Fitting a nanobody to an ester cyclase from Natrialbaceae

The site on this ester cyclase posed a mixed chemical problem. Its helices and strands presented aliphatic and aromatic side chains, interspersed with charged residues and exposed backbone. A binder had to cover the greasy surface while leaving the polar groups with hydrogen-bond partners or access to water.

Target sequence: MDEDMTFSDPLTEVEGLDDYKDLMRGRLSALPDTDAEFHEIVAEDDVVVVHFTYRGTHEGEYKGIEPTGNKVEGTAVMIDRLKDGKIVERTEEFDTLSWFQQLGVNPAEI

Starting nanobody: DVQLQESGGGLVQAGGSLRLSCAASGSTYSIILMGWWRQAPGKEREFVARIFARRLTDLADSVKGRFTISIDSAENTLALQMNRLKPEDTAVYYCFAAFLLEYWGQGTQVTVSS

The predicted pose of the binder on its target:
């Protein structure tokens, strides 16, 4: 991954590899059993697109939400742009409504 | 957590072949990217080869036509077949795996003598 990479998802935008790593460590701390099942993978030029199912158990604090013990599962799309063999841009898209509902949060209260 | 263990390094004559292996253990079913990087003495670490989602391969220009990357899906074992080795290929070869985070092996030495 490039030191100046960018990352975005529906909740967060990050610039720089160190901030990206902090974001992912926070996510993995909240759902330490995070896992993904890969479905479709498409590549063209410098872009790779992956459709996958994510799974995890909410065992740590996530964005101010105390652990619920709930199991979560959903689908996501990850879009990576590459340069010189390194990821320079990563975008993730997923259903935030379903995500928060599975964490036991009313999306209207966020 | 993912642990990576390289094997297959050693000393070989120029023009010879070596096959490196990297065994992955731990939470390995979520890894989308695996590959090889190398670092020669006094140089920066450089990209050698990678495989995306067990399917899409990419190699550095300096090794195209000589090296082949593959993965054994049953074992989560990454391989690098290195043919027509040159003294310039002498380096420590690191196994690399990624999804959300990056994981690195401890490295295996490859030495190509004239």
């Amino acid at each position: 991954m490039d030191e100046d990479m960018t990352f975005s998802d529906p909740l967060t935008e990050v610039e720089g590899l160190d901030d990206y790593k902090d974001l992912m460590r926070g996510r993995l701390s909240a759902l330490p059993d995070t896992d993904a099942e890969f479905h479709e993978i498409v590549a063209e030029d410098d872009v790779v697109v992956v459709h996958f199912t994510y799974r995890g158990t909410h065992e740590g604090e996530y964005k101010g939400i105390e652990p619920t013990g709930n199991k979560v599962e959903g689908t996501a799309v990850m879009i990576d742009r590459l340069k010189d063999g390194k990821i320079v841009e990563r975008t993730e898209e997923f259903d935030t409504l379903s995500w928060f509902q599975q964490l036991g949060v009313n999306p209207a209260e966020i | 957590d993912v642990q990576l263990q390289e094997s297959g390094g050693g000393l070989v004559q120029a023009g010879g072949s070596l096959r490196l292996s990297c065994a992955a253990s731990g939470s390995t079913y979520s890894i989308i990217l695996m590959g090889w990087w190398r670092q020669a003495p006094g140089k920066e670490r450089e990209f050698v080869a990678r495989i995306f989602a067990r399917r899409l391969t990419d190699l550095a220009d300096s090794v195209k036509g000589r090296f082949t990357i593959s993965i054994d899906s049953a074992e989560n074992t990454l391989a690098l077949q290195m043919n027509r080795l040159k003294p310039e290929d002498t380096a420590v070869y690191y196994c690399f795996a990624a999804f959300l985070l990056e994981y690195w092996g401890q490295g295996t030495q490859v030495t190509v003598s004239s």

Every structure here, and every gain, loss or tie, was computed rather than measured. Numbering runs sequentially along each chain, without an antibody scheme, and residues belong to the nanobody unless assigned to the target.

At the start, CDR3 residues 99 to 102 spanned the target's strands, a helix and the N terminus. CDR1 contributed Tyr29 and Ile32, and CDR2 contributed Arg50, Phe52, Ala53 and Leu56.

Candidate 1, with phenylalanine in place of Tyr29 and glycine in place of Phe99, ranked about level with the start, which was retained. Phe29 still lay against target Asp35. Gly99 kept the backbone hydrogen bond to target Arg90 but gave up packing against target Ala36, Phe38, Phe52 and Met78. New contacts from the nanobody's Trp37, Phe52 and Ala53 may have compensated.

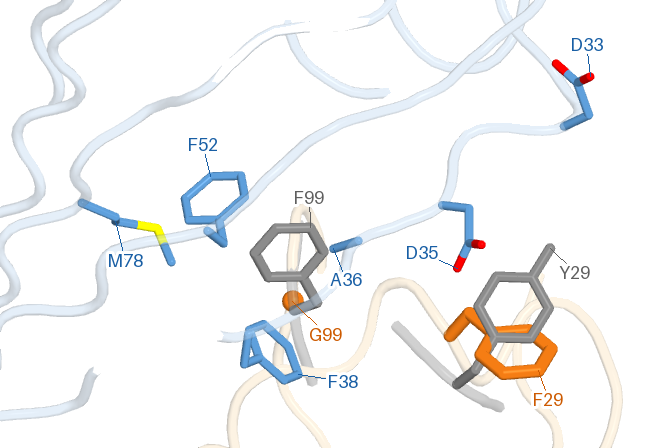
Gly99 and Phe29 near target Asp35, Phe38 and Phe52, with old side chains gray, new ones orange and target residues blue. The close-ups each come from a single predicted structure, whose polar contacts are dashed; the description keeps to bonds found in a majority of the models.

Candidate 2 put phenylalanine in place of Leu101 and tryptophan in place of Glu102, and was a poorer predicted binder. Leu101 had rested on target Lys21, Met24 and Leu28, while Glu102 had hydrogen-bonded to the backbone of target Met1. The rings may have been too bulky, but no reliable pose emerged to show it.

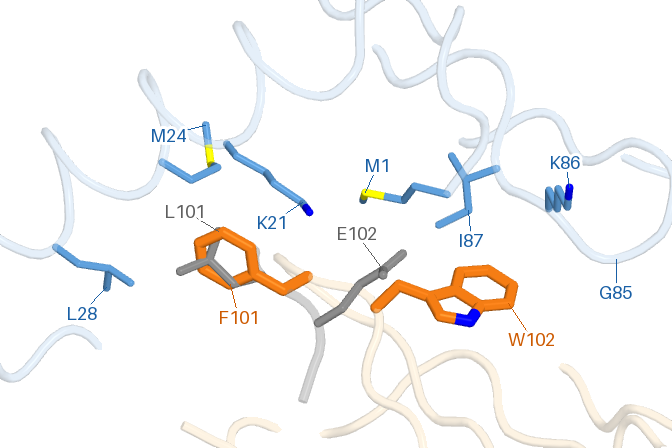
Phe101 and Trp102 with target Met1, Lys21, Met24 and Leu28.

Candidate 3 carried only glutamine in place of Leu101 and ranked lower. Its placement was uncertain, but a polar amide plausibly suited the helix's nonpolar patch less well than leucine had.

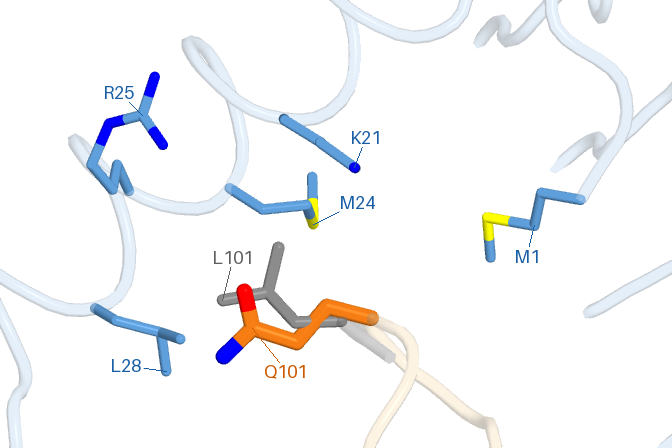
Gln101 with target Lys21, Met24 and Leu28.

With leucine in place of Tyr29 and isoleucine in place of Phe99, candidate 4 had lower predicted affinity. Two rings that had lain on the target's strands were gone, and the complex could not be modelled confidently. Since glycine had been tolerated at 99, losing that ring seemed an incomplete explanation.

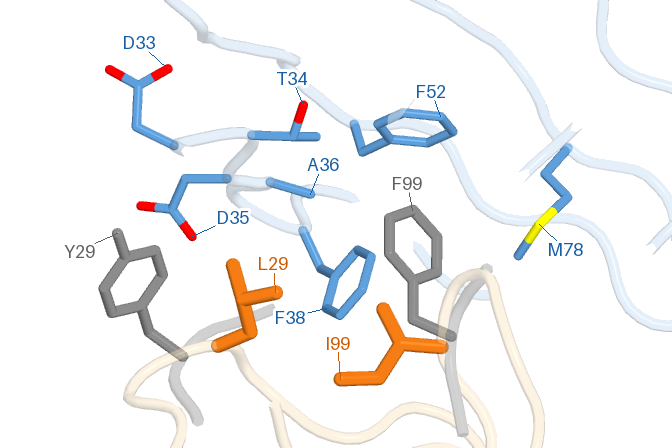
Ile99 and Leu29 with target Asp35, Ala36 and Phe38.

Candidate 5 had glutamate in place of Arg50 and phenylalanine in place of Leu100, and its rank hardly moved. Glu50 still touched target Gly85 but could not donate arginine's hydrogen bond to that backbone. Phe100 kept the backbone bond to target Tyr20 and contact with target Met24, losing target Leu28. Neither replacement was kept.

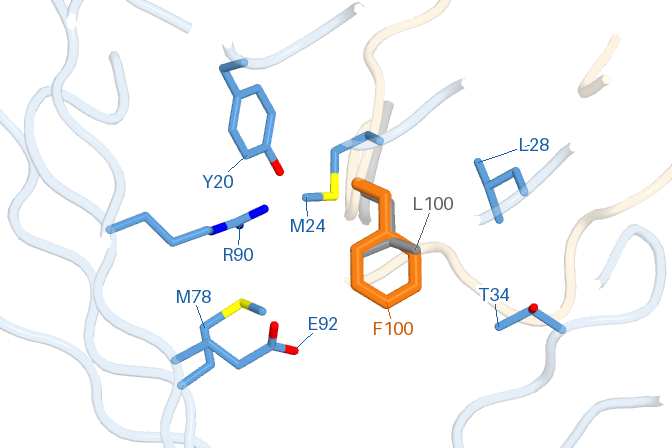
Phe100 with target Tyr20, Met24 and Leu28.

Candidate 6 combined glutamate in place of Asp58, arginine in place of Leu101 and asparagine in place of Glu102, a set expected to hurt. Asp58, in CDR2, had lacked a steady partner, whereas the other two had held the target's helix and N terminus. The new contacts were too uncertain to read.

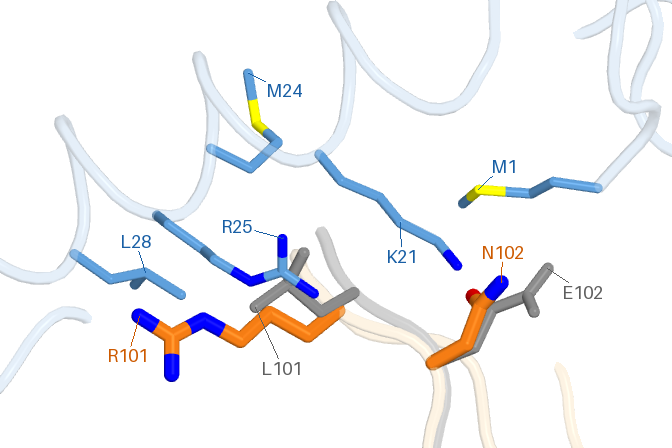
Arg101 and Asn102, overlaid on the earlier pose, near target Met1, Lys21 and Met24.

Candidate 7, with arginine in place of Leu101 and glutamine in place of Glu102, ranked lower. It had no dependable pose, though arginine would presumably have traded leucine's packing for a positive charge near target Lys21 and Arg25.

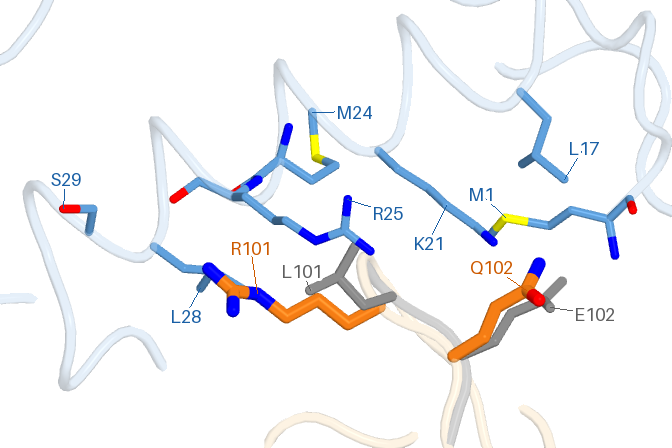
Arg101 and Gln102, overlaid on the earlier pose, near target Met1, Lys21 and Arg25.

Isoleucine in place of Leu33 and arginine in place of Leu101 made candidate 8 a poorer predicted binder. Its binding geometry was unresolved. Leu33 in CDR1 had made no lasting contact, so suspicion fell on position 101, although this pair could not isolate it.

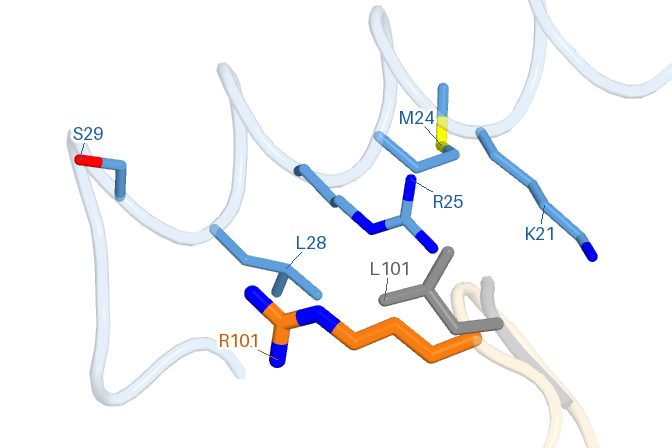
Arg101, overlaid on the earlier pose, near target Lys21, Met24 and Leu28.

In candidate 9, valine in place of Leu100 and glutamate in place of Leu101 lowered predicted affinity. Both leucines had covered target Met24 and Leu28, and no trustworthy arrangement was found without them. Candidates with either charge at 101 had now fallen, suggesting a need for nonpolar packing.

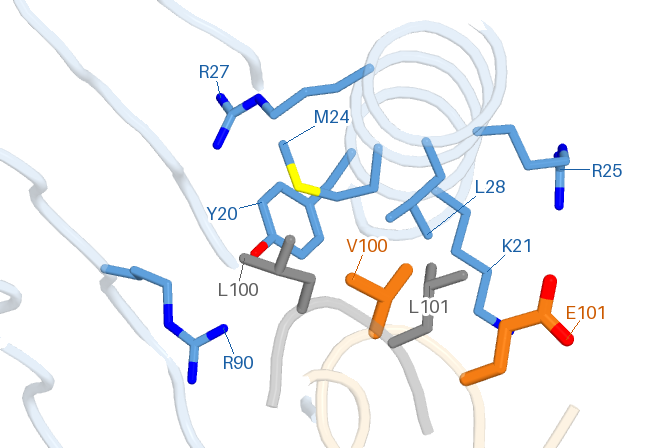
Val100 and Glu101 with target Tyr20, Met24 and Leu28.

Candidate 10 carried only leucine in place of Arg50 and ranked higher, becoming the best design so far. Leu50 stayed against target Gly85 without the hydrogen bond. Meanwhile Ser30 gained a hydrogen bond to the backbone of target Ala36, Leu33 reached target Ile87, and framework Trp37 reached target Gly85. The benefit may have come from this wider settling.

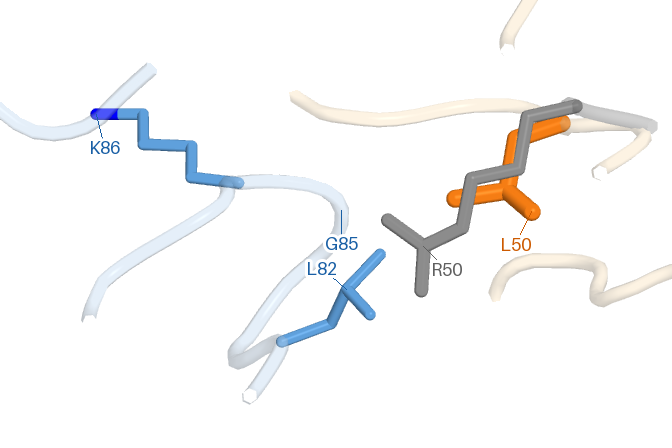
Leu50 with target Leu82, Gly85 and Lys86.

Candidate 11 put aspartate in place of Ser30 and threonine in place of Leu50, which was expected to hurt. Ser30 had hydrogen-bonded to target Asp35 and Ala36; Asp30 merely touched the latter, and Thr50 only grazed target Gly85. Exchanging a hydroxyl donor for a carboxylate beside another acid was one plausible cost.

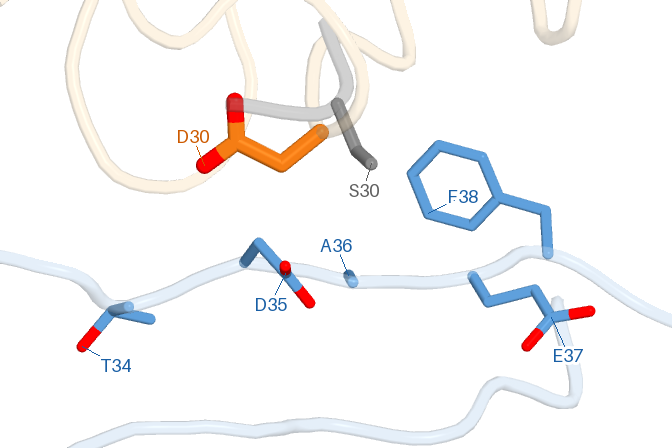
Asp30 with target Asp35, Ala36 and Phe38.

Valine in place of Leu100 made candidate 12 a poorer predicted binder. The backbone bond to target Tyr20 and packing on target Met24 and Leu28 all persisted, so the contacts did not explain the drop.

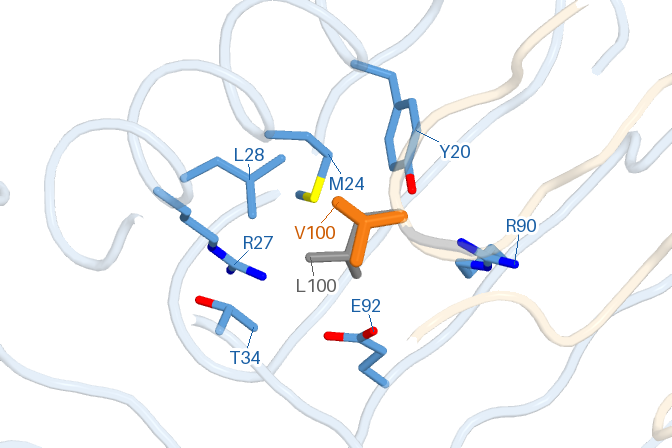
Val100 with target Tyr20, Met24 and Leu28.

Candidate 13, with leucine in place of Ile32 and asparagine in place of Arg54, had higher predicted affinity and became the best design so far. Leu32 kept target Phe38 and Val50 while exchanging target Met78 for Ile41. Arg54 had had no stable partner, but Asn54 lay against target Ile41 and hydrogen-bonded to its backbone. The short amide seemed suited to that strand, though either replacement could have supplied the gain.

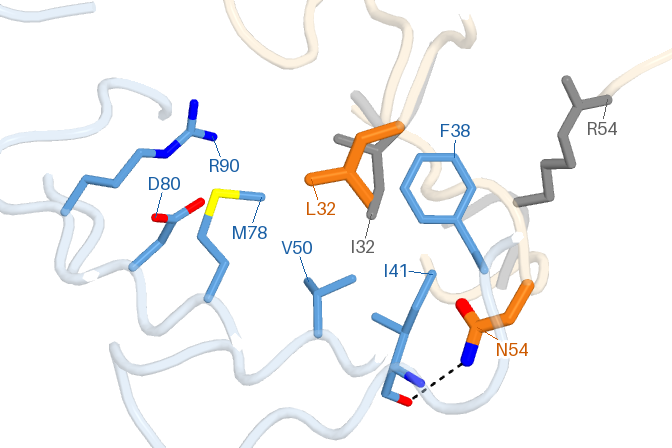
Leu32 and Asn54 with target Phe38, Ile41 and Val50.

Candidate 14 brought serine in place of Tyr29, valine in place of Leu32 and phenylalanine in place of Leu100, and ranked lower. Val32 kept the same partners, and Phe100 added target Phe52 and Met78. Position 29 left target Leu28 to hydrogen-bond with target Asp35, while Ser30 lost its own bond there and its packing on target Ala36 and Phe38. The CDR1 rearrangement may have outweighed the added contacts.

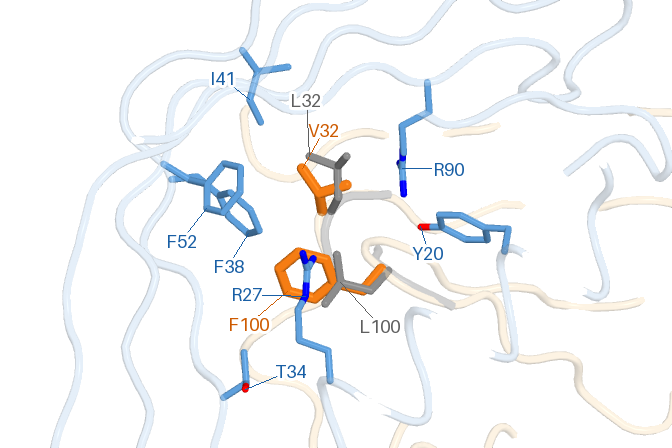
Phe100 and Val32 with target Tyr20, Phe38, Ile41 and Phe52.

Candidate 15 had isoleucine in place of Tyr29 and methionine in place of both Phe52 and Leu101; its predicted affinity was lower. Ile29 preserved contact with target Leu28, but Met101 lost it, and Met52 kept target Val48 without target Ile41. Flexible methionines perhaps filled these spaces less well.

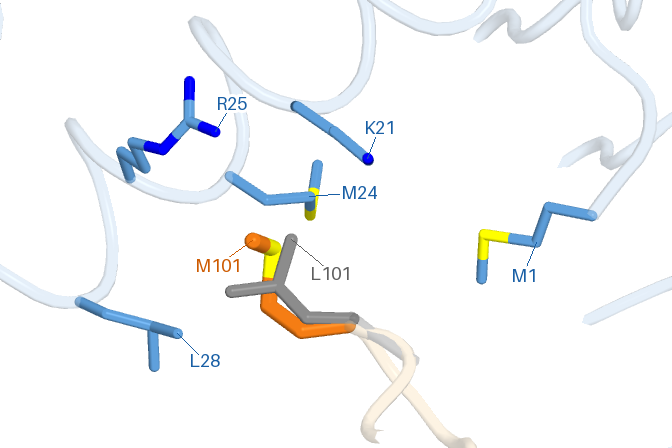
Met101 with target Lys21, Met24 and Leu28.

Leucine in place of Ile31 and phenylalanine in place of Leu100 left candidate 16 roughly tied with candidate 13, which stayed the best design so far. Position 31 still only brushed target Phe38. Phe100 added target Leu28, Ala36, Phe52 and Met78, but Ser30 lost its bond to target Asp35, possibly offsetting that packing.

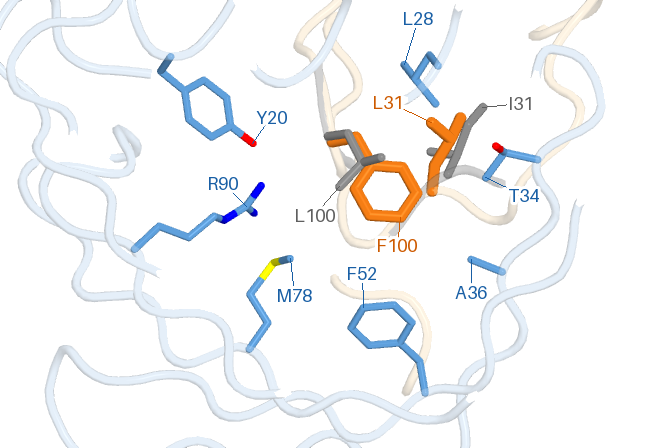
Phe100 and Leu31 with target Leu28, Ala36, Phe52 and Met78.

Candidate 17, with arginine in place of Leu50 and phenylalanine in place of Leu100, was a better predicted binder and was carried forward. Arg50 recovered its bond to the backbone of target Gly85. Phe100 retained target Tyr20 and Met24 and added target Phe52, this time at no cost to Ser30. Leucine had earlier outranked arginine at 50, and Phe100 was never tried alone, so their value probably depended on context.

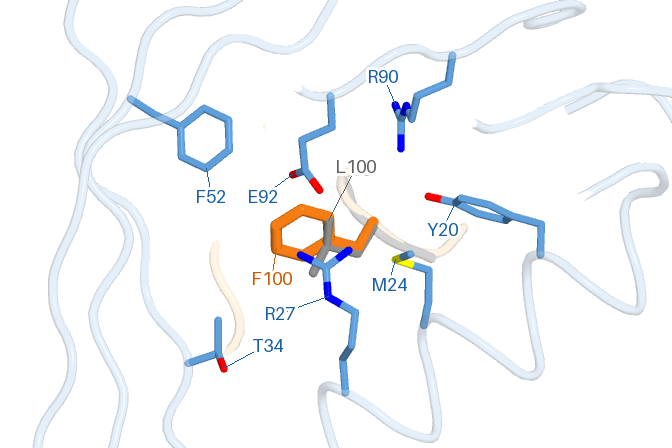
Phe100 with target Tyr20, Met24 and Phe52.

Candidate 18 combined leucine in place of Ile31, tyrosine in place of Phe52 and isoleucine in place of Leu56; the set was expected to help and was kept. Leu31 remained marginal, Tyr52 kept target Ile41 and Val48, and Ile56 loosened contact with target Ala43. These local contacts explained little. The gain was possibly indirect, since Ser30 added a backbone hydrogen bond to target Asp35 and Phe100 reached target Leu28 and Thr34.

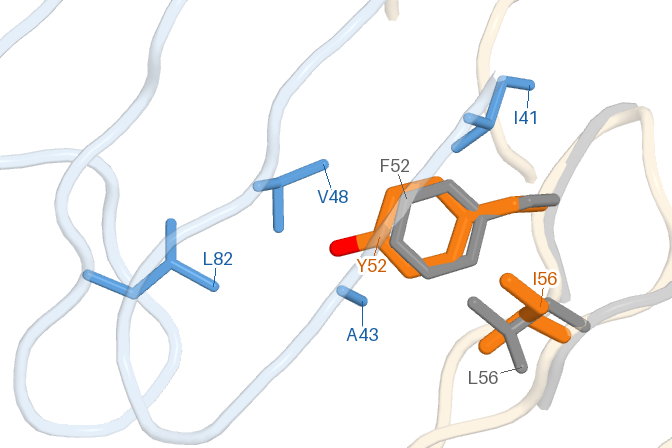
Tyr52 and Ile56 with target Ile41, Ala43 and Val48.

With asparagine in place of Arg50 and histidine in place of Asn54, candidate 19 ranked lower. Asn50 scarcely reached target Gly85 and His54 left target Ile41, removing both bonds to the target's backbone. Ser30 also lost its hydrogen bonds, and new contacts from Thr28 and Tyr29 apparently did not compensate.

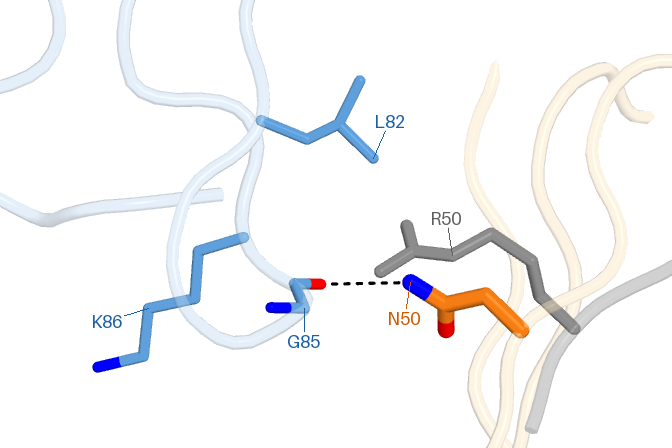
Asn50 with target Leu82, Gly85 and Lys86.

Candidate 18 was the best overall, ranking far above the start with a confidently predicted interface.

Final sequence: DVQLQESGGGLVQAGGSLRLSCAASGSTYSLLLMGWWRQAPGKEREFVARIYANRITDLADSVKGRFTISIDSAENTLALQMNRLKPEDTAVYYCFAAFFLEYWGQGTQVTVSS

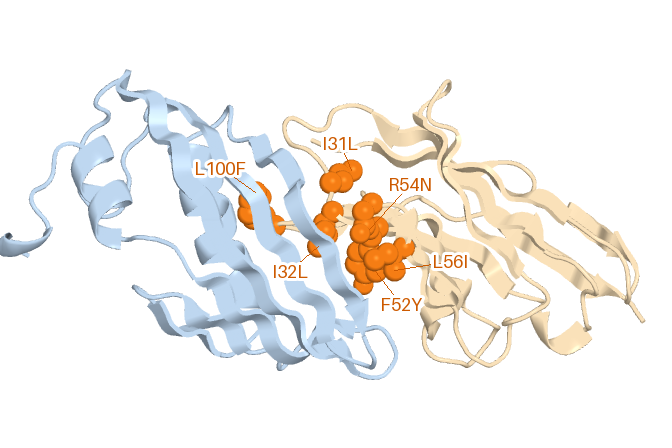
The final complex, with the target pale blue, the nanobody pale orange and side chains differing from the start as orange spheres.

The predictions favored a nonpolar core: Leu101 on the target's helix, Phe100 reaching from that helix to target Phe52, and Leu32 and Phe99 around target Phe38, although one candidate tolerated glycine at 99. An aromatic ring at nanobody position 52 covered target Ile41 and Val48. Around this core, they favored small hydrogen-bonding side chains, with Ser30 at target Asp35 and Ala36, and Asn54 at target Ile41. Position 50 accepted arginine or leucine against target Gly85, and Glu102, never varied alone, held target Met1. The predictions argued most directly against glutamine at 101 and valine at 100 and, from combined replacements only, against charged residues, phenylalanine or methionine at 101, aspartate at 30 and histidine at 54.